User: An arginine on one helix of my target, a DUF86 domain-containing protein from Pseudomonadota, draws a cluster of aspartates from a designed nanobody. How do the proteins fit together?

Target: MKEDRCNDYLGHIREAASDSCDFIRGMSQEEFLADKRTQKAVIMNLVIIGEAATKIMDQYPDFPAQHPQIPWRNMRGMRNRIAHGYFDVDLNVVWETVQTALPDLLDKLNAIA

Starting nanobody: QWQLVESGGGLVQAGGSLRLSCTASGFTISNYRMGWYRQTAGNEREWVAFIYLSGNTEYADSVEGRFTISRDNAKNTVYLQMNSLKPEDTAVYYCAALDWLGTPSDDADYWGQGTPVTVSS

Modelled complex:
Amino acid sequence: MKEDRCNDYLGHIREAASDSCDFIRGMSQEEFLADKRTQKAVIMNLVIIGEAATKIMDQYPDFPAQHPQIPWRNMRGMRNRIAHGYFDVDLNVVWETVQTALPDLLDKLNAIA
Amino acid sequence: QWQLVESGGGLVQAGGSLRLSCTASGFTISNYRMGWYRQTAGNEREWVAFIYLSGNTEYADSVEGRFTISRDNAKNTVYLQMNSLKPEDTAVYYCAALDWLGTPSDDADYWGQGTPVTVSS
């Protein structure tokens, strides 16, 4: 009777990661550091990624166990850091995360599908 | 079981070199920002060297030019090459892993047990 929401949460992760990459496409790091609207949009997407990953970990724990190559705890840790830091995150590491970690995450998620 | 295990510490004379190793089990270091920290008795733990997801590195002023952080993703291991050691470098050295938003000044998600380094004059 319960719906399989795991695919919905995975979809949320994919969309938020893809949108973050799209939002900064064609920007330099200097331009990103000066663009508060884009910064906030990206940070919100990082929260979405972490929340969706947390939901999967809590509600479908067999799925992370079957896919240990996906950095589940890293995504949750990221969400927790944003929440505890009063959104006072280092924008340089946000930039690096979107440039390196999110494309890699997308590749890993696509390999599942 | 997620673990970081440091090795390579010991006693060395001033001017000497040591190479510390930190091997992770239970998780993949390439997903984390990795760092080395050190602590002397009665003081707070201080960051020493940091390697970002991109491979870019950052060093505390007190060790820049003398220490080098590197990683070997195939061995799931991060290294700290310590050259031109001084008595002031005497400390317990800790390996740490930080999530995608972690910086050198932040609390780490995972800590090793530490490896003591003593530099004699």

Expert: All structures and binding outcomes here are computed predictions, not measurements. Numbering is sequential along each chain, with no antibody scheme.

That arginine is target Arg81, which forms salt bridges with Asp99, Asp106 and Asp109 in the binder's CDR3 loop. Nearby, binder Trp100 and Leu101 settle against the target's helices around Met78, while binder Arg33, Tyr52, Leu53 and Ser54 gather around target Glu96. Each variant is compared with its parent, the best design so far.

User: What's the verdict on Leu101→Tyr with Asp106→Trp?

Expert: Unfavourable, with much weaker predicted binding. In the parent's CDR3, Leu101 rests against target Met78, Ile82 and Val94, and Asp106 pairs with target Arg81. The variant cannot be placed reliably. Crowding a hydrophobic patch and removing a charge pair could both contribute.

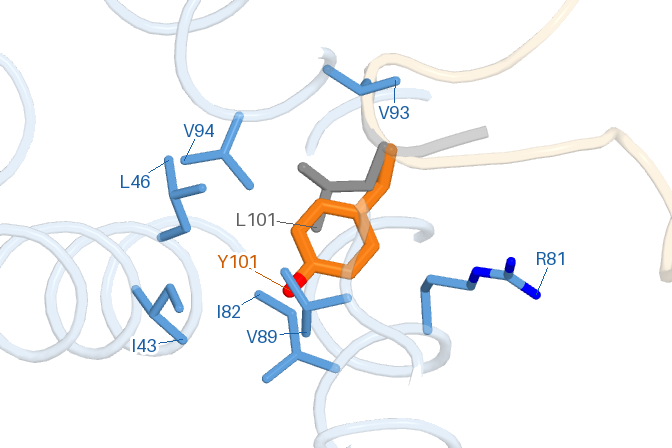
Leu101→Tyr, with the old side chain gray, the new one orange, and target residues including Ile82 and Val94 blue. Here and below, any dashes link polar atoms that lie close in one sampled model; the text follows the consensus of the predictions, so the two can differ.

User: Tell me plainly whether Leu53→Glu helps or harms binding.

Expert: It harms predicted binding. Leu53 in CDR2 lies against target Glu96 and hydrogen-bonds to it through the backbone. No dependable pose emerges for the variant, but a carboxylate so near Glu96 would plausibly be repelled.

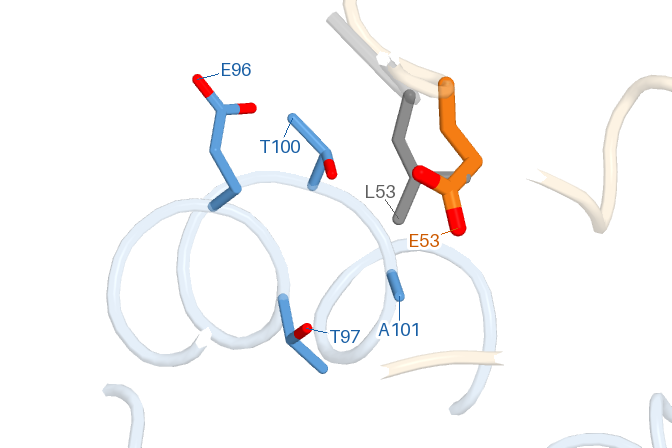
Leu53→Glu with target Glu96, Thr97, Thr100 and Ala101.

User: Should Ser54→Tyr be considered a downgrade from the parent?

Expert: Yes, a large predicted downgrade. The small Ser54 in CDR2 hydrogen-bonds to target Glu96 through both backbone and side chain. The variant's contacts are uncertain, though a bulky ring probably cannot reproduce that close fit.

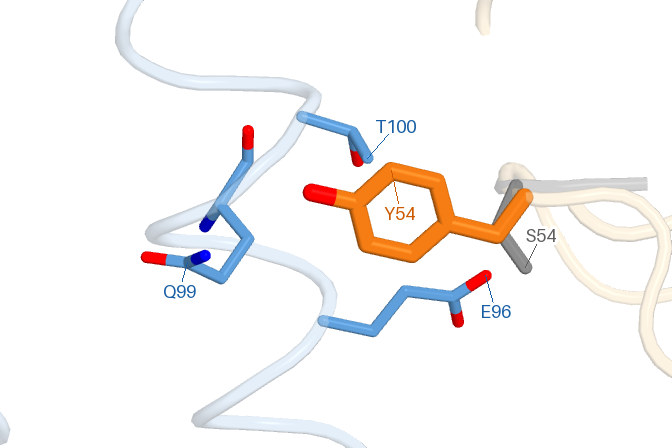
Ser54→Tyr with target Glu96, Gln99 and Thr100.

User: Say whether Arg33→Tyr, Leu98→Asp and Asp99→Thr together hurt or help.

Expert: They hurt modelled binding badly. Arg33 in CDR1 forms a salt bridge with target Glu96, and Asp99 in CDR3 does so with target Arg81, while binder Leu98 has no lasting contact. Neutral replacements cannot keep those bridges, but without a trustworthy pose or separate variants, the cause stays open.

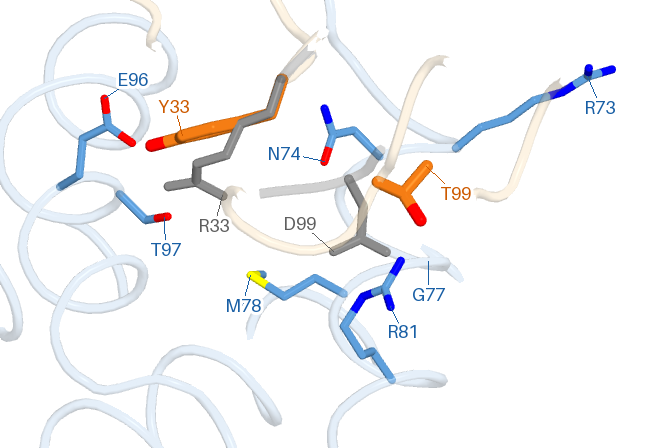
Arg33→Tyr and Asp99→Thr overlaid on the parent's pose, with target Arg81, Glu96 and Thr97.

User: Does Arg33→Tyr with Tyr52→Asn and Gly102→Ser lose or gain affinity?

Expert: It loses predicted affinity. Binder Tyr33 keeps a hydrogen bond to target Thr97 but gives up arginine's hold on Val93 and Glu96. In CDR2, Asn52 adds a hydrogen bond to target Glu96 as neighbouring Leu53 loses its own. Ser102 in CDR3, like the glycine, only grazes the target. The new contacts apparently fail to repay the losses.

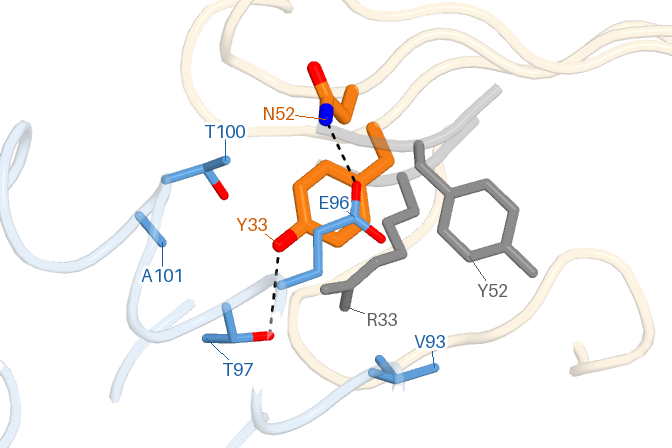
Arg33→Tyr and Tyr52→Asn with target Val93, Glu96 and Thr97.

User: Label Leu53→Asp with Asp109→Thr as gain, loss or neutral.

Expert: Loss, predicted to be large. The variant has no reliable pose, so the parent is the only guide: an acid replaces the leucine beside target Glu96, and CDR3 gives up an acid paired with target Arg81. Added repulsion and lost attraction may both matter.

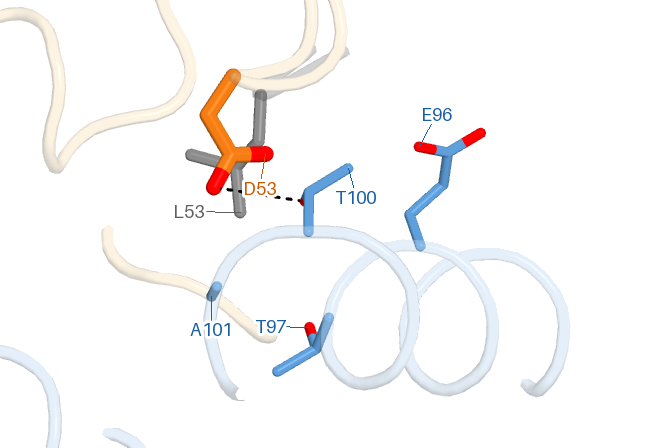
Leu53→Asp with target Glu96, Thr97, Thr100 and Ala101.

User: What's the verdict on Asp99→Glu?

Expert: Favourable: predicted binding improves, and this becomes the parent. Binder Asp99 touches target Gly77 and pairs with Arg81, whereas the longer Glu99 lies against target Asn74. Binder Asn31 also loses its packing against target Pro71. These contacts do not readily explain the gain.

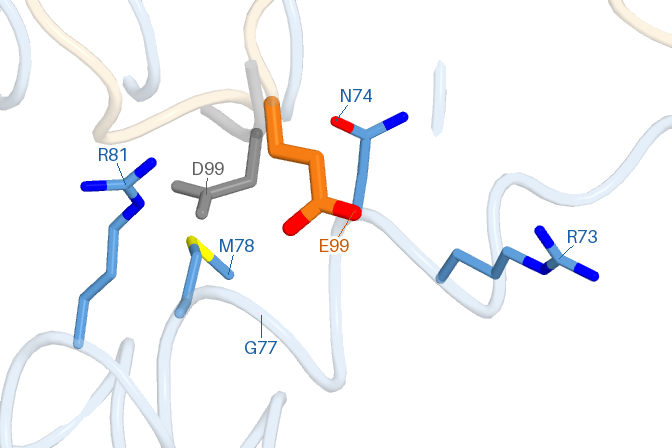
Asp99→Glu with target Asn74, Gly77 and Arg81.

User: Tell me plainly whether Tyr110→Asp helps or harms.

Expert: It harms computed binding. Tyr110 in CDR3 only brushes target Arg73, and aspartate makes a salt bridge there. Across the interface, however, binder Arg33 loses its bridge to target Glu96 and its hydrogen bonds to Val93 and Thr97. The local gain seems to come at the expense of the wider fit.

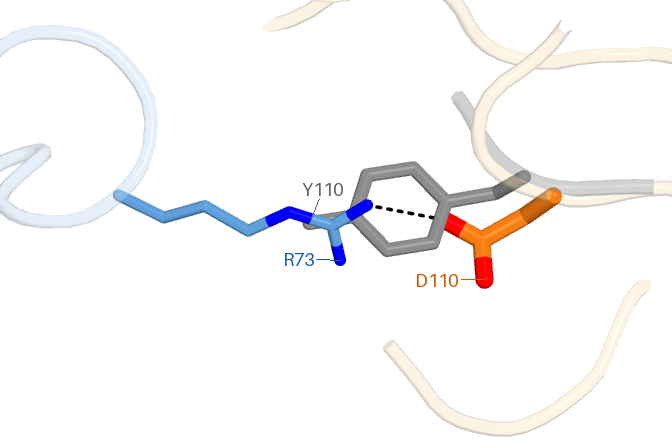
Tyr110→Asp with target Arg73.

User: Is Glu99→Asn with Trp100→His and Thr103→Glu a downgrade?

Expert: Yes, a steep predicted downgrade, with no dependable pose. In the parent's CDR3, Trp100 spreads across target Pro71, Asn74, Met75, Met78, Thr97, Ala101 and Leu105, a surface the smaller, more polar histidine probably cannot cover. Binder Glu99 also touches target Asn74, and binder Thr103 meets target Val93 and Asp90, where an acid may be unwelcome, so no single mutation takes the blame.

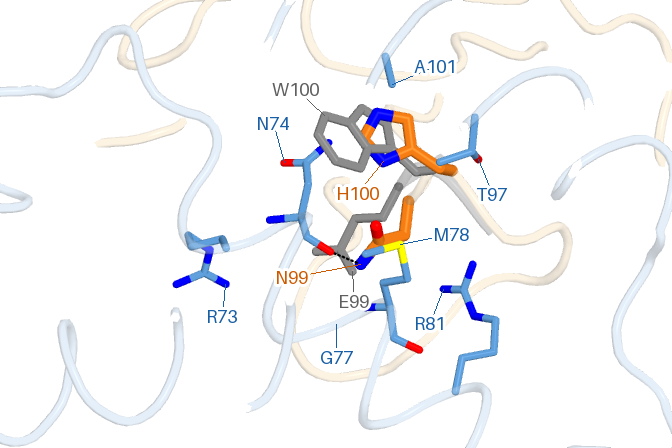
Trp100→His and Glu99→Asn with target Asn74, Met78 and Thr97.

User: Say whether Gly102→Asp hurts or helps.

Expert: It hurts, by prediction. Where glycine hardly reaches the target, Asp102 forms a salt bridge with target Arg81, and binder Leu53 and Leu101 gain packing. Yet binder Arg33 loses its hydrogen bonds to target Val93 and Thr97, suggesting that this new charge pair also shifts how the binder sits.

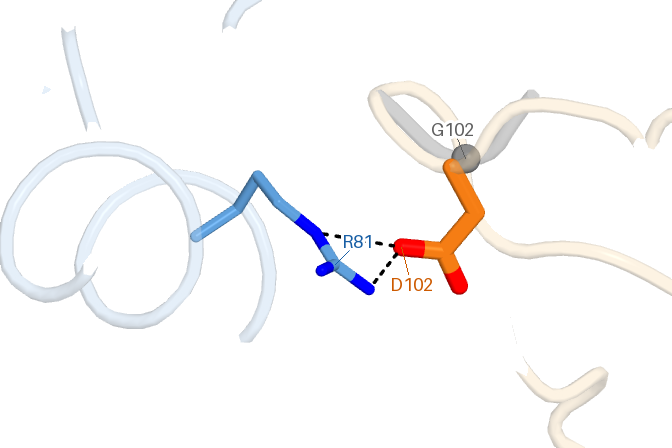
Gly102→Asp with target Arg81.

User: Does combining Leu53→Phe, Gly102→Val and Asp107→Asn lose or gain affinity?

Expert: It is expected to lose affinity. Binder Phe53 keeps the contacts with target Glu96 and reaches Thr100. In CDR3, Val102 leans on target Arg81, while Asn107 loses the aspartate's faint touch there. Binder Arg33 again sheds its salt bridge and hydrogen bonds, which the added packing may not offset.

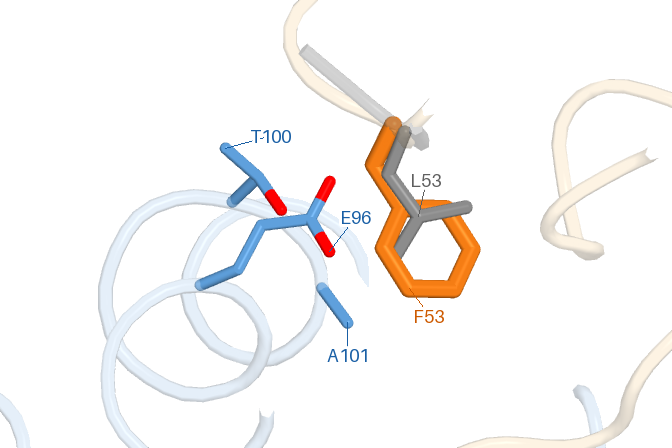
Leu53→Phe with target Glu96, Thr100 and Ala101.

User: Label Tyr32→Lys with Tyr52→Lys as gain, loss or neutral.

Expert: A large predicted loss. Tyr32 in CDR1 rests on target Asn74, and Tyr52 in CDR2 on target Glu96. Lysine might seem a natural partner for that glutamate, but the variant finds no convincing pose. Flexible, charged chains may be poor substitutes for flat rings at either position.

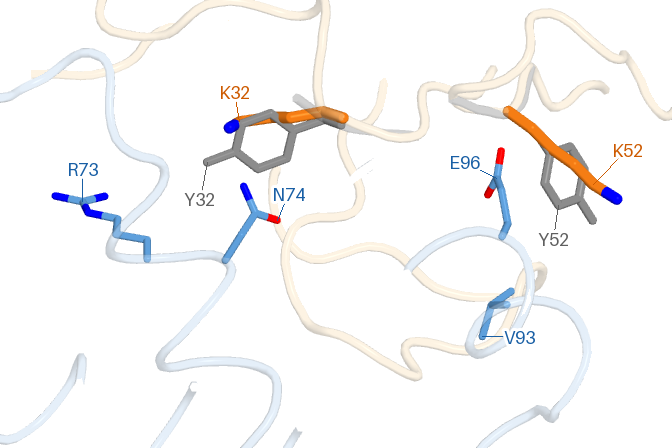
Tyr32→Lys and Tyr52→Lys overlaid on the parent's pose, with target Asn74 and Glu96.

User: What's the verdict on Leu98→Tyr, Gly102→Lys and Tyr110→Val together?

Expert: Favourable: modelled binding improves, and all three join Glu99 in the parent. Of these CDR3 residues, Tyr98 and Val110 make no sustained contact, and Lys102 only skims target Arg81 and Val93. Elsewhere, binder Leu101 gains packing against target Leu46 and Arg81, and binder Asp106 against Arg81. Binder Asn31 loses its hydrogen bond to target Lys108, and binder Asp109 its bridge to Arg81. The benefit may come indirectly through loop shape, and belongs to the set as a whole.

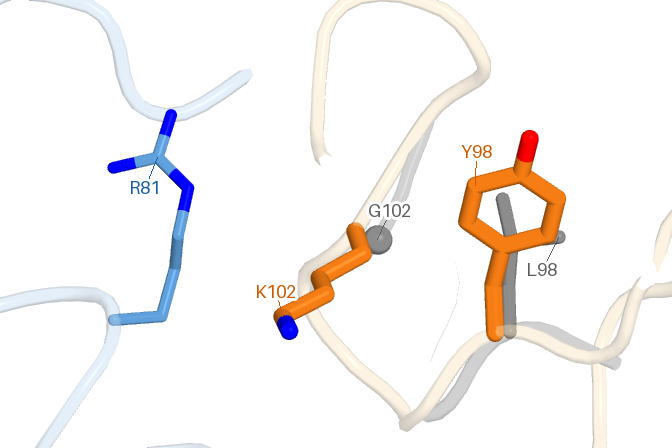
Gly102→Lys and Leu98→Tyr with target Arg81.

User: Tell me plainly whether Asn31→Ser with Ser54→Trp and Asp106→Ser helps or harms.

Expert: It harms predicted binding greatly, and the pose is unresolved. Asn31 in CDR1 has only glancing contacts in the parent, but binder Ser54 hydrogen-bonds to target Glu96 and binder Asp106 pairs with target Arg81. A large ring at 54 is again suspect, as is the missing acid.

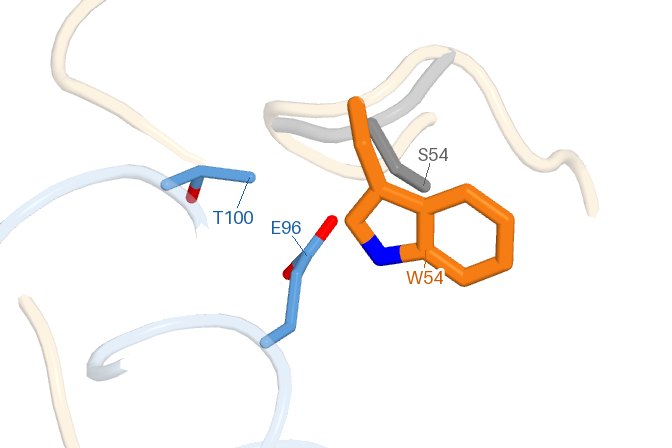
Ser54→Trp overlaid on the parent's pose, with target Glu96 and Thr100.

User: Should Asn31→Asp with Arg33→Thr and Leu101→His count as a downgrade?

Expert: Yes, a severe one in the predictions. Binder Asp31 bridges to target Lys108 but sits near the like-charged Asp104. Binder Thr33 keeps none of arginine's contacts. Binder His101 touches target Gly77, Met78 and Arg81, abandoning leucine's contacts with Leu46, Ile82, Val94 and Thr97. Uncovering that largely hydrophobic patch is a plausible cost, though it is not isolated here.

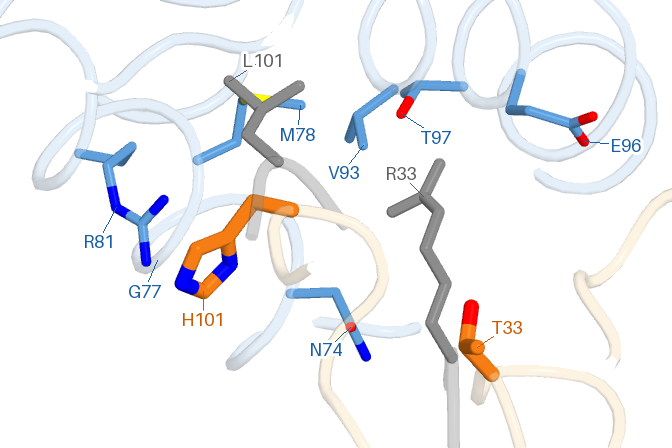
Leu101→His and Arg33→Thr with target Met78, Arg81 and Glu96.

User: Say whether Lys102→Arg with Asp106→Ser hurts or helps.

Expert: It hurts computed binding heavily. Binder Arg102 brings positive charge close to target Arg81, just as binder Ser106 gives up the salt bridge there, so attraction probably gives way to repulsion. Binder Arg33 also loses its polar links to target Val93, Glu96 and Thr97.

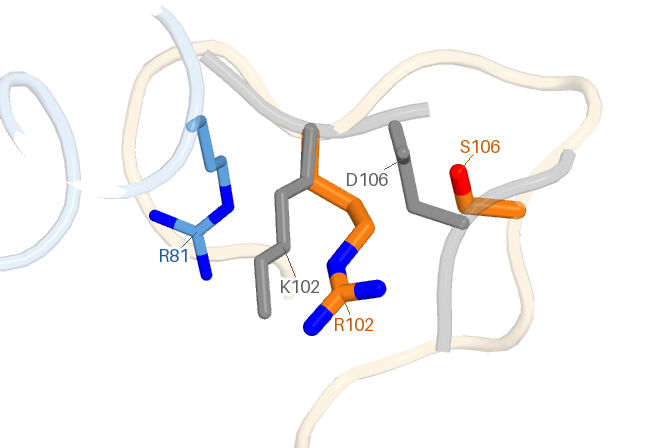
Lys102→Arg and Asp106→Ser with target Arg81.

User: Does Arg33→Asn with Ala108→Pro lose or gain affinity?

Expert: It gains predicted affinity, and both mutations carry forward. Binder Asn33 merely brushes target Val93, giving up arginine's salt bridge and hydrogen bonds. CDR2 rearranges its contacts: Leu53 leaves target Glu96 and gains Ala101, Ser54 loses its backbone bond to Glu96, and binder Asn56 gains a hydrogen bond to that glutamate.

Pro108, like the alanine, has no persistent target contact, though it might stiffen CDR3. The contacts do not clearly account for the gain, and neither mutation can be credited alone, but Arg33 is dispensable in this setting.

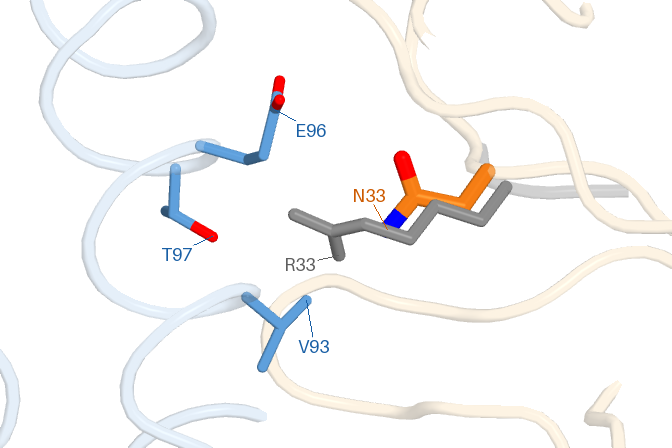
Arg33→Asn with target Val93, Glu96 and Thr97.

User: Label Tyr32→His with Tyr52→Trp and Leu101→Ile as gain, loss or neutral.

Expert: Loss, and a large one by prediction. Binder His32 adds a hydrogen bond to target Asn74, and binder Trp52 extends to target Asn92. Binder Ile101 trades target Leu46 and Val94 for Arg81 and Val93, while binder Leu53 slips off target Thr100. Isoleucine branches closer to the backbone and may fit the patch less well, but the contacts hardly explain so large a drop.

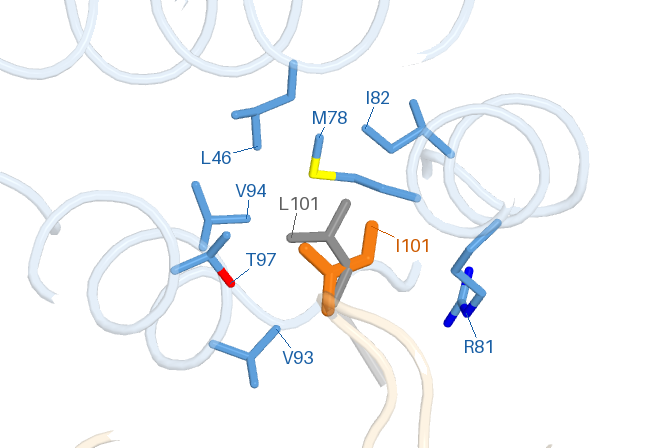
Leu101→Ile with target Leu46, Met78, Ile82 and Val94.

User: Which design is best overall?

Expert: The one carrying Arg33→Asn, Leu98→Tyr, Asp99→Glu, Gly102→Lys, Ala108→Pro and Tyr110→Val. It is predicted to bind far better than the start, with a confidently modelled interface.

Its sequence: QWQLVESGGGLVQAGGSLRLSCTASGFTISNYNMGWYRQTAGNEREWVAFIYLSGNTEYADSVEGRFTISRDNAKNTVYLQMNSLKPEDTAVYYCAAYEWLKTPSDDPDVWGQGTPVTVSS

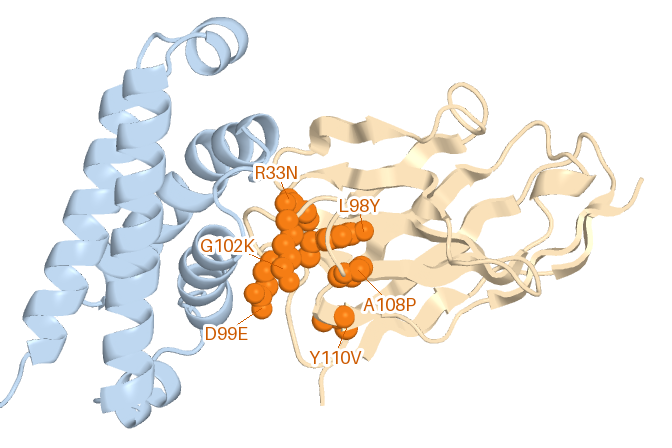
The whole final complex, with the target pale blue, the binder pale orange and side chains that differ from the start as orange spheres.

User: What does this target want from a binder?

Expert: The predictions favour a hydrophobic centre in CDR3: a broad ring, Trp100, against target Pro71, Asn74, Met78, Thr97 and Ala101, and an aliphatic Leu101 reaching target Leu46, Ile82 and Val94. Every variant altering either fares much worse, although each carries other mutations too. Acids flank this centre, with binder Asp106 pairing with target Arg81 and, in the final model, binder Glu99 with target Arg73.

Around target Glu96, they favour small hydrogen-bond donors, binder Ser54 and Asn56, alongside an aromatic Tyr52 and a nonpolar Leu53. In CDR1, Asn31 and Tyr32 hold target Asn74.

They argue against an acid at binder position 53, a bulky ring at 54, and combinations that remove Asp106. New salt bridges from 102 or 110 bring no predicted benefit, so a promising contact is best judged alongside what happens across the rest of the interface.